# Side-chain changes in a minibinder against 5-formyltetrahydrofolate cyclo-ligase

A surface that mixes charged and hydrophobic side chains poses a chemical problem: a binder must cover the nonpolar groups while compensating any charges it shields from water. The largely helical site considered here, on 5-formyltetrahydrofolate cyclo-ligase from Bacteroidota, presented such a mixture. All structures and all verdicts on binding came from computation, not measurement.

Target sequence: MLKSEARTAYLEKRARITLKQQAIWDDLLLIQVQQLPLPPLHAVFSYAAIERRKEISTDAILSYLEFRNPGMQVAYPVYDAPTSLMKAVWVDDNTLFGVNEFGISEPLEGPVAEPAELDLVFVPLLCFDERGYRVGYGKGVYDRYLKEVRQEALLVGLSYFEPVPQIADTDKFDVPLNYCITPQRIYEF

Starting 65-residue minibinder: MEEDIEESFDELRHSRAENPGDVVEAAKKILEGIPEEFREYYRKRLLAIVFKVVMRMKKELKKKQ

Computed backbone of the complex, before any changes:
């Protein structure tokens, strides 16, 4: 399956998810995350889910991880449209969020999180394959950012859908996941 | 029966309880109504819901202080 074909197919599949089905799958995802063998976490880079796109919210998962790792810090992406670069910004309970020009909620202020500080990155995706490669929205922003992340950091995807066998047009700059979690199981790569 | 269970879960997700113990008690009552052969699956899901509701309650109390 080509990236373009996968993108079209999985945007359509995502659009058909009902709110009731999503609630069930979110329960199951949290259950699966609780079974994931994770080292102690001090620094997690998440993303702000776009609700109308049926993106998987990390809120409950982050609450669980914070509970298990007291003092854990969470960063969220800030996208710089002129450079097409992304940075991670630390947030706390007082951080104000605003919607950027792409419709993505992002922190308005905060210290920059260096890629080398991150223990775990939640990587948004539309689908993934059995080798751990993913299809996203197509601009390669995450693949560029993930090259700067330290080698020991865990790259974790979340998906409502099971993987495809293989994405045919991966290239040498694509960064594979370490884990992807579905309602049915944990995939390790 | 599955639709009735899902309605009970949805009601729990939207609980207005202010005490975590009341949420846990409500979840136990829902589980008691589920046939024993299906309880393990639904118990896990109920625990996920209780966790989400309790964490929401803790955040709301924090905002009041």
């Amino acid at each position: 399956m080509l990236k373009s074909e996968a993108r079209t197919a999985y945007l359509e599949k995502r659009a058909r998810i009902t709110l009731k089905q999503q609630a069930i799958w979110d329960d199951l995802l949290l259950i699966q995350v609780q079974q994931l063998p994770l080292p102690p976490l001090h620094a997690v880079f998440s993303y702000a889910a776009i609700e109308r796109r049926k993106e998987i919210s990390t809120d409950a998962i982050l609450s669980y991880l914070e509970f298990r790792n007291p003092g854990m810090q969470v960063a969220y992406p800030v996208y710089d449209a002129p450079t097409s670069l992304m940075k991670a910004v630390w947030v706390d309970d007082n951080t104000l969020f605003g919607v950027n020009e792409f419709g993505i909620s992002e922190p308005l202020e905060g210290p920059v999180a260096e890629p080398a500080e991150l223990d775990l990155v939640f990587v948004p995706l539309l689908c993934f394959d059995e080798r751990g490669y993913r299809v996203g929205y197509g601009k390669g922003v995450y693949d560029r950012y993930l090259k700067e992340v330290r080698q020991e950091a865990l790259l974790v995807g979340l998906s409502y859908f099971e993987p495809v066998p293989q994405i045919a047009d991966t290239d040498k700059f694509d960064v594979p996941l370490n884990y992807c979690i579905t309602p049915q199981r944990i995939y390790e790569f | 029966m599955e639709e009735d269970i899902e309605e009970s879960f949805d009601e729990l997700r939207h609980s207005r309880a202010e005490n975590p113990g009341d949420v846990v008690e409500a979840a136990k009552k829902i589980l008691e109504g589920i046939p024993e052969e299906f309880r393990e699956y639904y118990r896990k899901r109920l625990l996920a819901i209780v966790f989400k509701v309790v964490m929401r309650m803790k955040k709301e109390l924090k905002k009041k202080q």

In the starting model, binder Arg13 on helix 1 and Arg45 and Lys52 on helix 3 formed salt bridges with target Asp27. Helix 3 also lay against target Ile24, Leu28, Leu30, Ile31, Ala60, Ser63 and Tyr64. A script chose the binder mutations, and each design was built from and compared with the incumbent, the best design up to that point.

## 1. Arg45 to Val, Lys52 to Arg

Mutating Arg45 to Val and Lys52 to Arg gave a design that ranked far worse. Both original residues had paired with target Asp27, and the variant could not be placed reliably. Valine removed a charge and shortened a side chain that had reached target Ile24 and Leu28. Arginine kept the charge at position 52, although its broader tip may also have contributed.

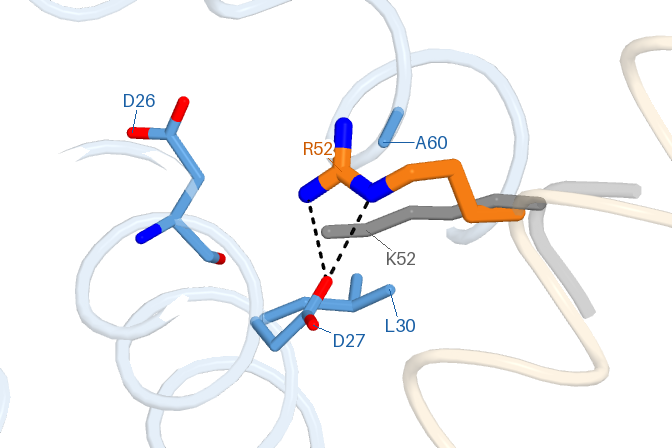
Binder Lys52 to Arg, with the old side chain gray, the new one orange, and target Asp26, Asp27, Leu30 and Ala60 blue. These views use one predicted model apiece and draw its polar contacts as dashes; the description keeps to bonds found in a majority of the models.

## 2. Lys44 to Val, Ala48 to Leu

The combination of Lys44 to Val and Ala48 to Leu was strongly disfavored by the calculation. These helix 3 residues had rested against target Ile31 and Asp27, respectively, and no dependable binding mode remained. Leucine may have crowded the interface, or valine may have been too short to replace lysine.

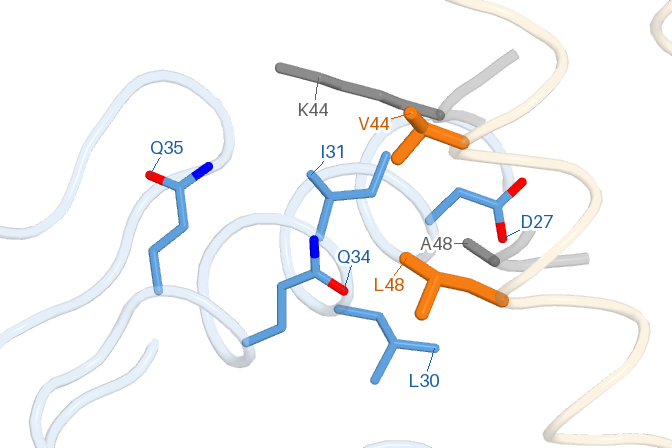
Binder Ala48 to Leu and Lys44 to Val, near target Asp27, Leu30 and Ile31.

## 3. Tyr41 to Phe, Arg45 to Glu

With Tyr41 to Phe and Arg45 to Glu, predicted affinity was lower. Binder Tyr41, on helix 3, had only grazed target Ile24 and Leu28. The variant's placement was uncertain, but charge reversal at position 45 seemed the likelier cause, since glutamate would repel target Asp27.

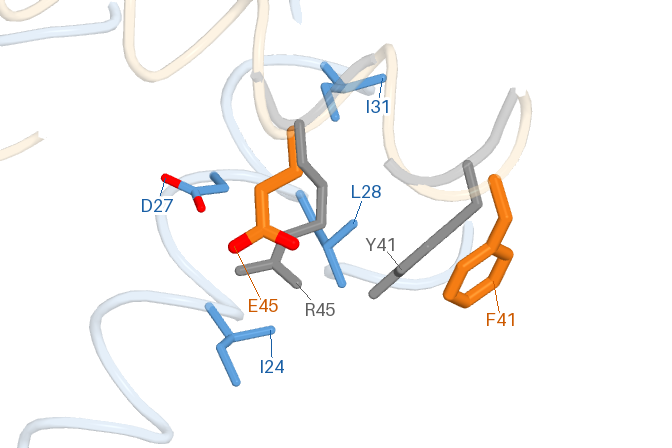
Binder Arg45 to Glu and Tyr41 to Phe, overlaid on the earlier pose beside target Ile24, Asp27 and Leu28.

## 4. Arg45 to Trp, Ile49 to Arg, Phe51 to Leu, Lys62 to Asn

A design carrying Arg45 to Trp, Ile49 to Arg, Phe51 to Leu and Lys62 to Asn greatly underperformed in silico. Binder Arg45 and Ile49 had contacted target Asp27, Phe51 had met target Ser63 and Tyr64, and Lys62 had paired with target Asp93. No convincing complex emerged, and with so much of helix 3 altered, no single mutation could be blamed.

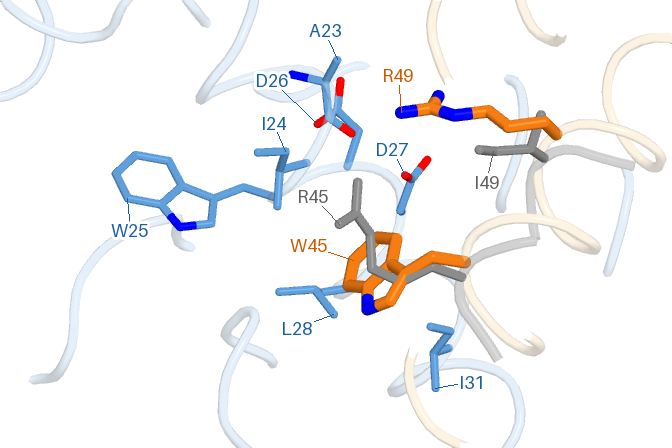
Binder Arg45 to Trp and Ile49 to Arg, superimposed on the earlier pose near target Ile24, Asp27 and Leu28.

## 5. Ala48 to Val

Ala48 to Val alone ranked far better and was carried forward. Alanine had touched only target Asp27, whereas valine kept that contact and also reached target Leu30 and Ile31. Its added methyl groups probably filled a small hydrophobic gap, outweighing valine's weaker tendency to form helices.

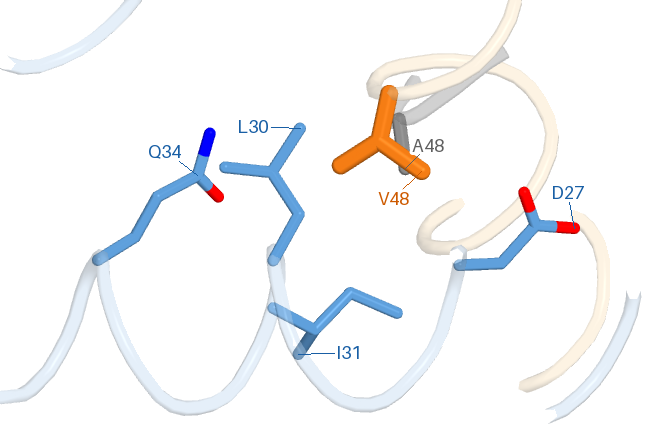
Binder Ala48 to Val, facing target Asp27, Leu30, Ile31 and Gln34.

## 6. Tyr41 to Asp, Phe51 to Tyr

Together, Tyr41 to Asp and Phe51 to Tyr were predicted to be very harmful. In the new incumbent, binder Tyr41 lay against target Leu28, and Phe51 against target Ser63, Tyr64 and Phe67. The variant had no well-defined position. Either a carboxylate beside leucine or a buried hydroxyl without a hydrogen-bond partner could have been costly.

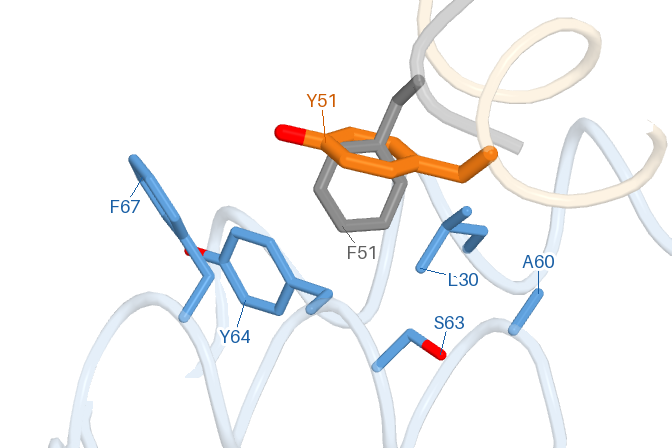
Binder Phe51 to Tyr, beside target Ser63, Tyr64 and Phe67.

## 7. Arg13 to Asp

Predicted affinity was much lower after mutation of Arg13 to Asp. The arginine had extended from helix 1 to touch target Ala23 and pair with target Asp27. Aspartate presumably replaced that attraction with repulsion, and the binder could no longer be positioned with confidence.

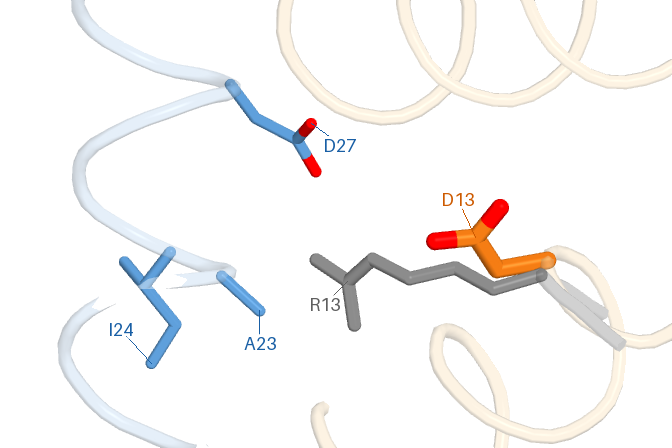
Binder Arg13 to Asp, with target Ala23, Ile24 and Asp27.

## 8. Arg45 to Tyr

The single mutation Arg45 to Tyr was heavily disfavored by the calculation. Arginine had combined nonpolar contact with target Ile24 and Leu28 with a salt bridge to target Asp27, whereas tyrosine yielded no reliable complex. A ring offers hydrophobic surface but no positive charge, suggesting that this position depended on arginine's charge, its flexible reach, or both.

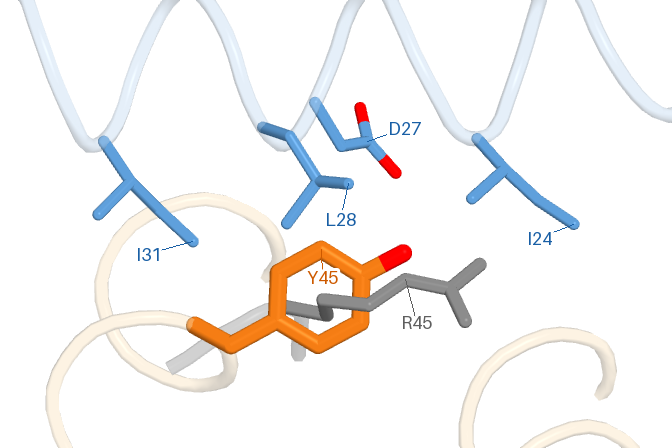
Binder Arg45 to Tyr, near target Ile24, Asp27, Leu28 and Ile31.

## 9. Val48 to Arg

Changing Val48 to Arg produced a design that ranked far worse. Valine had nestled against target Asp27, Leu30 and Ile31, and no trustworthy arrangement was found for its replacement. Despite the nearby acid, arginine was probably too long and polar for this partly hydrophobic space.

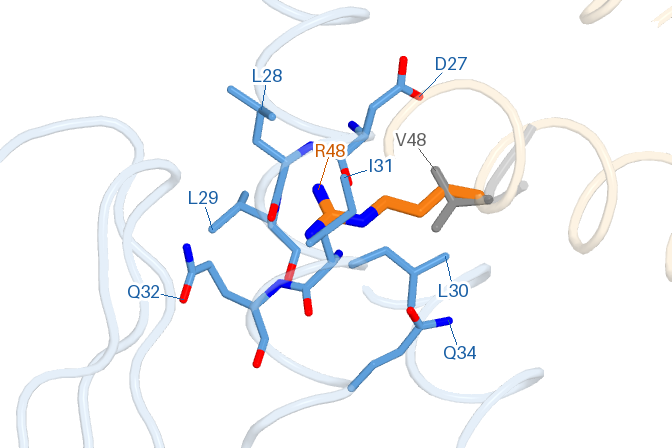
Binder Val48 to Arg, laid over the earlier pose beside target Asp27, Leu30 and Ile31.

## 10. Glu6 to Ile, Lys44 to His, Arg45 to Gly, Val48 to Ala

Combining Glu6 to Ile, Lys44 to His, Arg45 to Gly and Val48 to Ala sharply lowered predicted affinity. Binder Glu6, on helix 1, had contacted target Ile24, and Lys44 had contacted target Ile31. The new interface could not be modelled reliably. Losing Arg45 and Val48 was a plausible cause, given designs 5 and 8, and glycine may also have loosened helix 3.

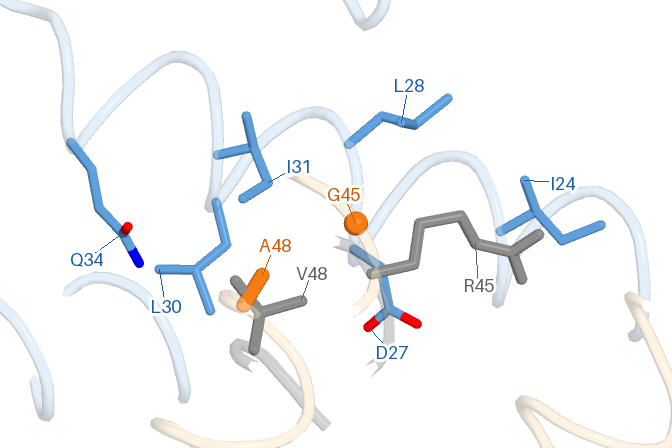
Binder Val48 to Ala and Arg45 to Gly, with target Ile24, Asp27, Leu28, Leu30 and Ile31.

## 11. Pro20 to Ala, Phe38 to Tyr, Val48 to Ala, Leu61 to Ala

The design with Pro20 to Ala, Phe38 to Tyr, Val48 to Ala and Leu61 to Ala underperformed in silico by a wide margin. Binder positions 20, on helix 2, and 38 and 61, on helix 3, made no consistent target contact before or after. Ala48 merely brushed target Asp27, Leu30 and Ile31, where valine had fitted closely. That reversion was the likeliest cause, although the other mutations could have affected the fold.

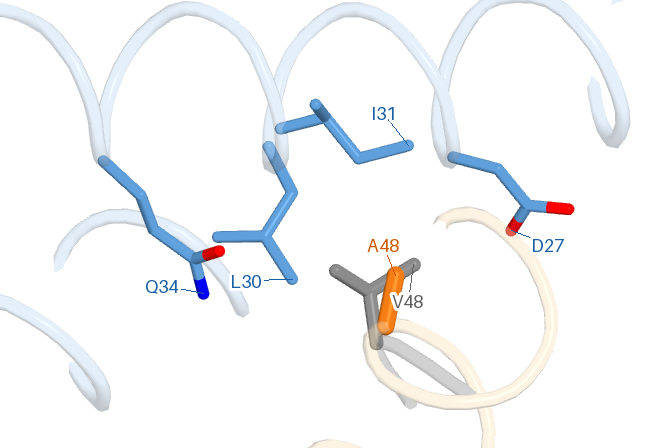
Binder Val48 to Ala, opposite target Asp27, Leu30, Ile31 and Gln34.

## 12. Ile34 to Val, Lys44 to Leu

Ile34 to Val with Lys44 to Leu outperformed the incumbent in silico, and both mutations were retained. Binder position 34, in a loop, had no persistent target contact in either form. Leu44 met target Ile31 as lysine had, but an uncharged, helix-favoring side chain plausibly suited that hydrophobic partner better. Neither mutation was tested alone.

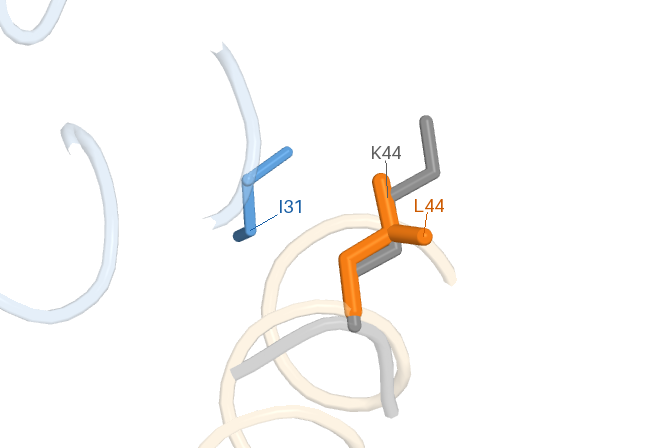
Binder Lys44 to Leu, next to target Ile31.

## 13. Glu6 to Asp, Tyr41 to Phe

Glu6 to Asp and Tyr41 to Phe were jointly predicted to be highly harmful. Binder Glu6 had leaned on target Ile24, while Tyr41 had only skimmed target Ile24 and Leu28. Although both mutations were conservative, the binding mode became uncertain. Aspartate's shorter reach or the missing hydroxyl may have mattered, but the contacts did not explain so large a loss.

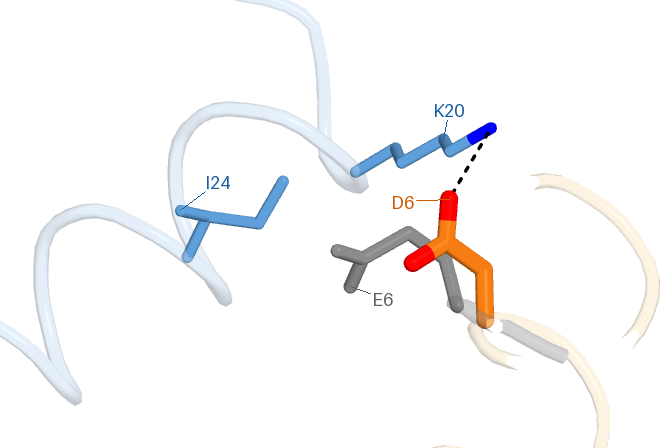
Binder Glu6 to Asp, near target Lys20 and Ile24.

## 14. Glu7 to Asp, Phe9 to Leu, His14 to Gly, Leu61 to Ala

The set of Glu7 to Asp, Phe9 to Leu, His14 to Gly and Leu61 to Ala was favored by the calculation, and this design became the incumbent. On helix 1, Asp7 formed a salt bridge with target Lys20, where glutamate had made no lasting contact. The unchanged binder Asp10 also gained a bridge to that lysine. Position 9 lost a marginal contact with target Asp27, and positions 14 and 61 remained outside the interface. The new charge pairing probably helped, though no mutation could be credited separately.

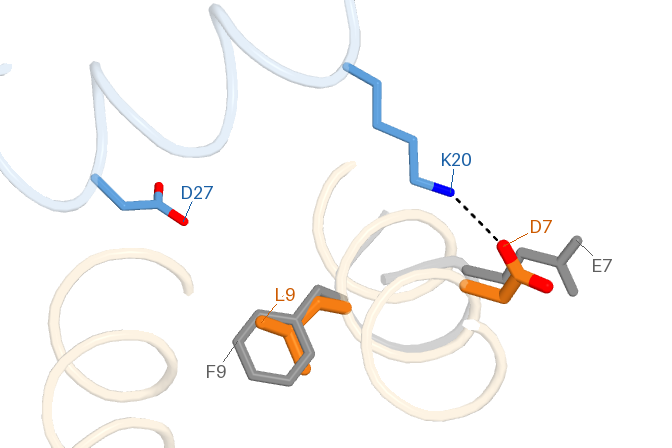
Binder Glu7 to Asp and Phe9 to Leu, with target Lys20 and Asp27.

## 15. Arg13 to Phe

On its own, Arg13 to Phe ranked far worse. Arginine had still contacted target Ala23 and Asp27, and the variant lacked a reliable placement. Because a neutral ring and the acid of design 7 both fared poorly, loss of the salt bridge was the simplest shared explanation.

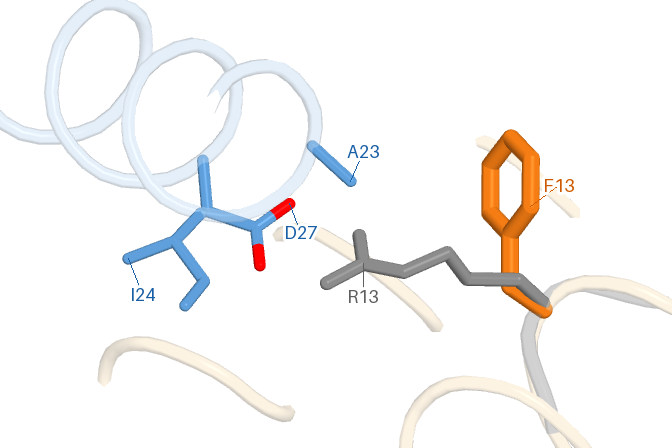
Binder Arg13 to Phe, overlaid on the earlier pose near target Ala23, Ile24 and Asp27.

## The final design and the target's preferences

Design 14 was the best overall, ranking far better than the start, and its interface was predicted with confidence. It carried Glu7 to Asp, Phe9 to Leu, His14 to Gly, Ile34 to Val, Lys44 to Leu, Ala48 to Val and Leu61 to Ala.

Final sequence: MEEDIEDSLDELRGSRAENPGDVVEAAKKILEGVPEEFREYYRLRLLVIVFKVVMRMKKEAKKKQ

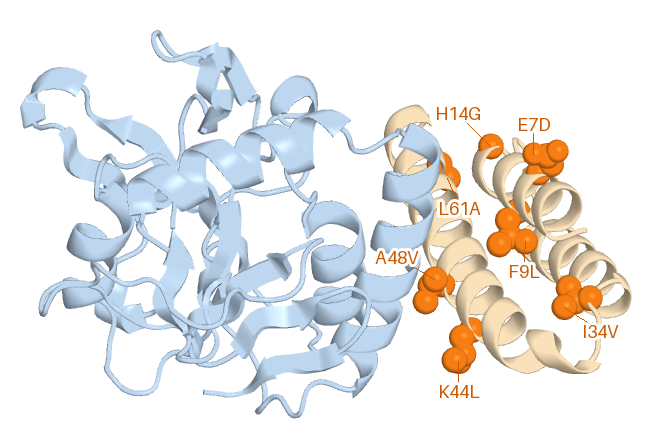
The final complex, with the target pale blue, the binder pale orange, and side chains differing from the start shown as orange spheres.

The predictions favored long, positive side chains around target Asp27, supplied by binder Arg13, Arg45 and Lys52, beside a compact hydrophobic residue, Val48, against target Leu30 and Ile31. Single mutations supported the preferences at positions 13, 45 and 48. Less direct evidence favored binder Leu44 against target Ile31, Tyr41 near target Leu28, and Phe51 against target Tyr64 and Phe67. At the edges, the preferred model set binder Glu6 against target Ile24, and paired binder Asp7 and Asp10 with target Lys20 and binder Lys62 with target Asp93.

The calculations argued against replacing binder Arg13 or Arg45 with acidic or uncharged residues. At position 48 they favored valine, with alanine apparently too small, arginine too large or polar, and leucine, tested only alongside another mutation, possibly too bulky.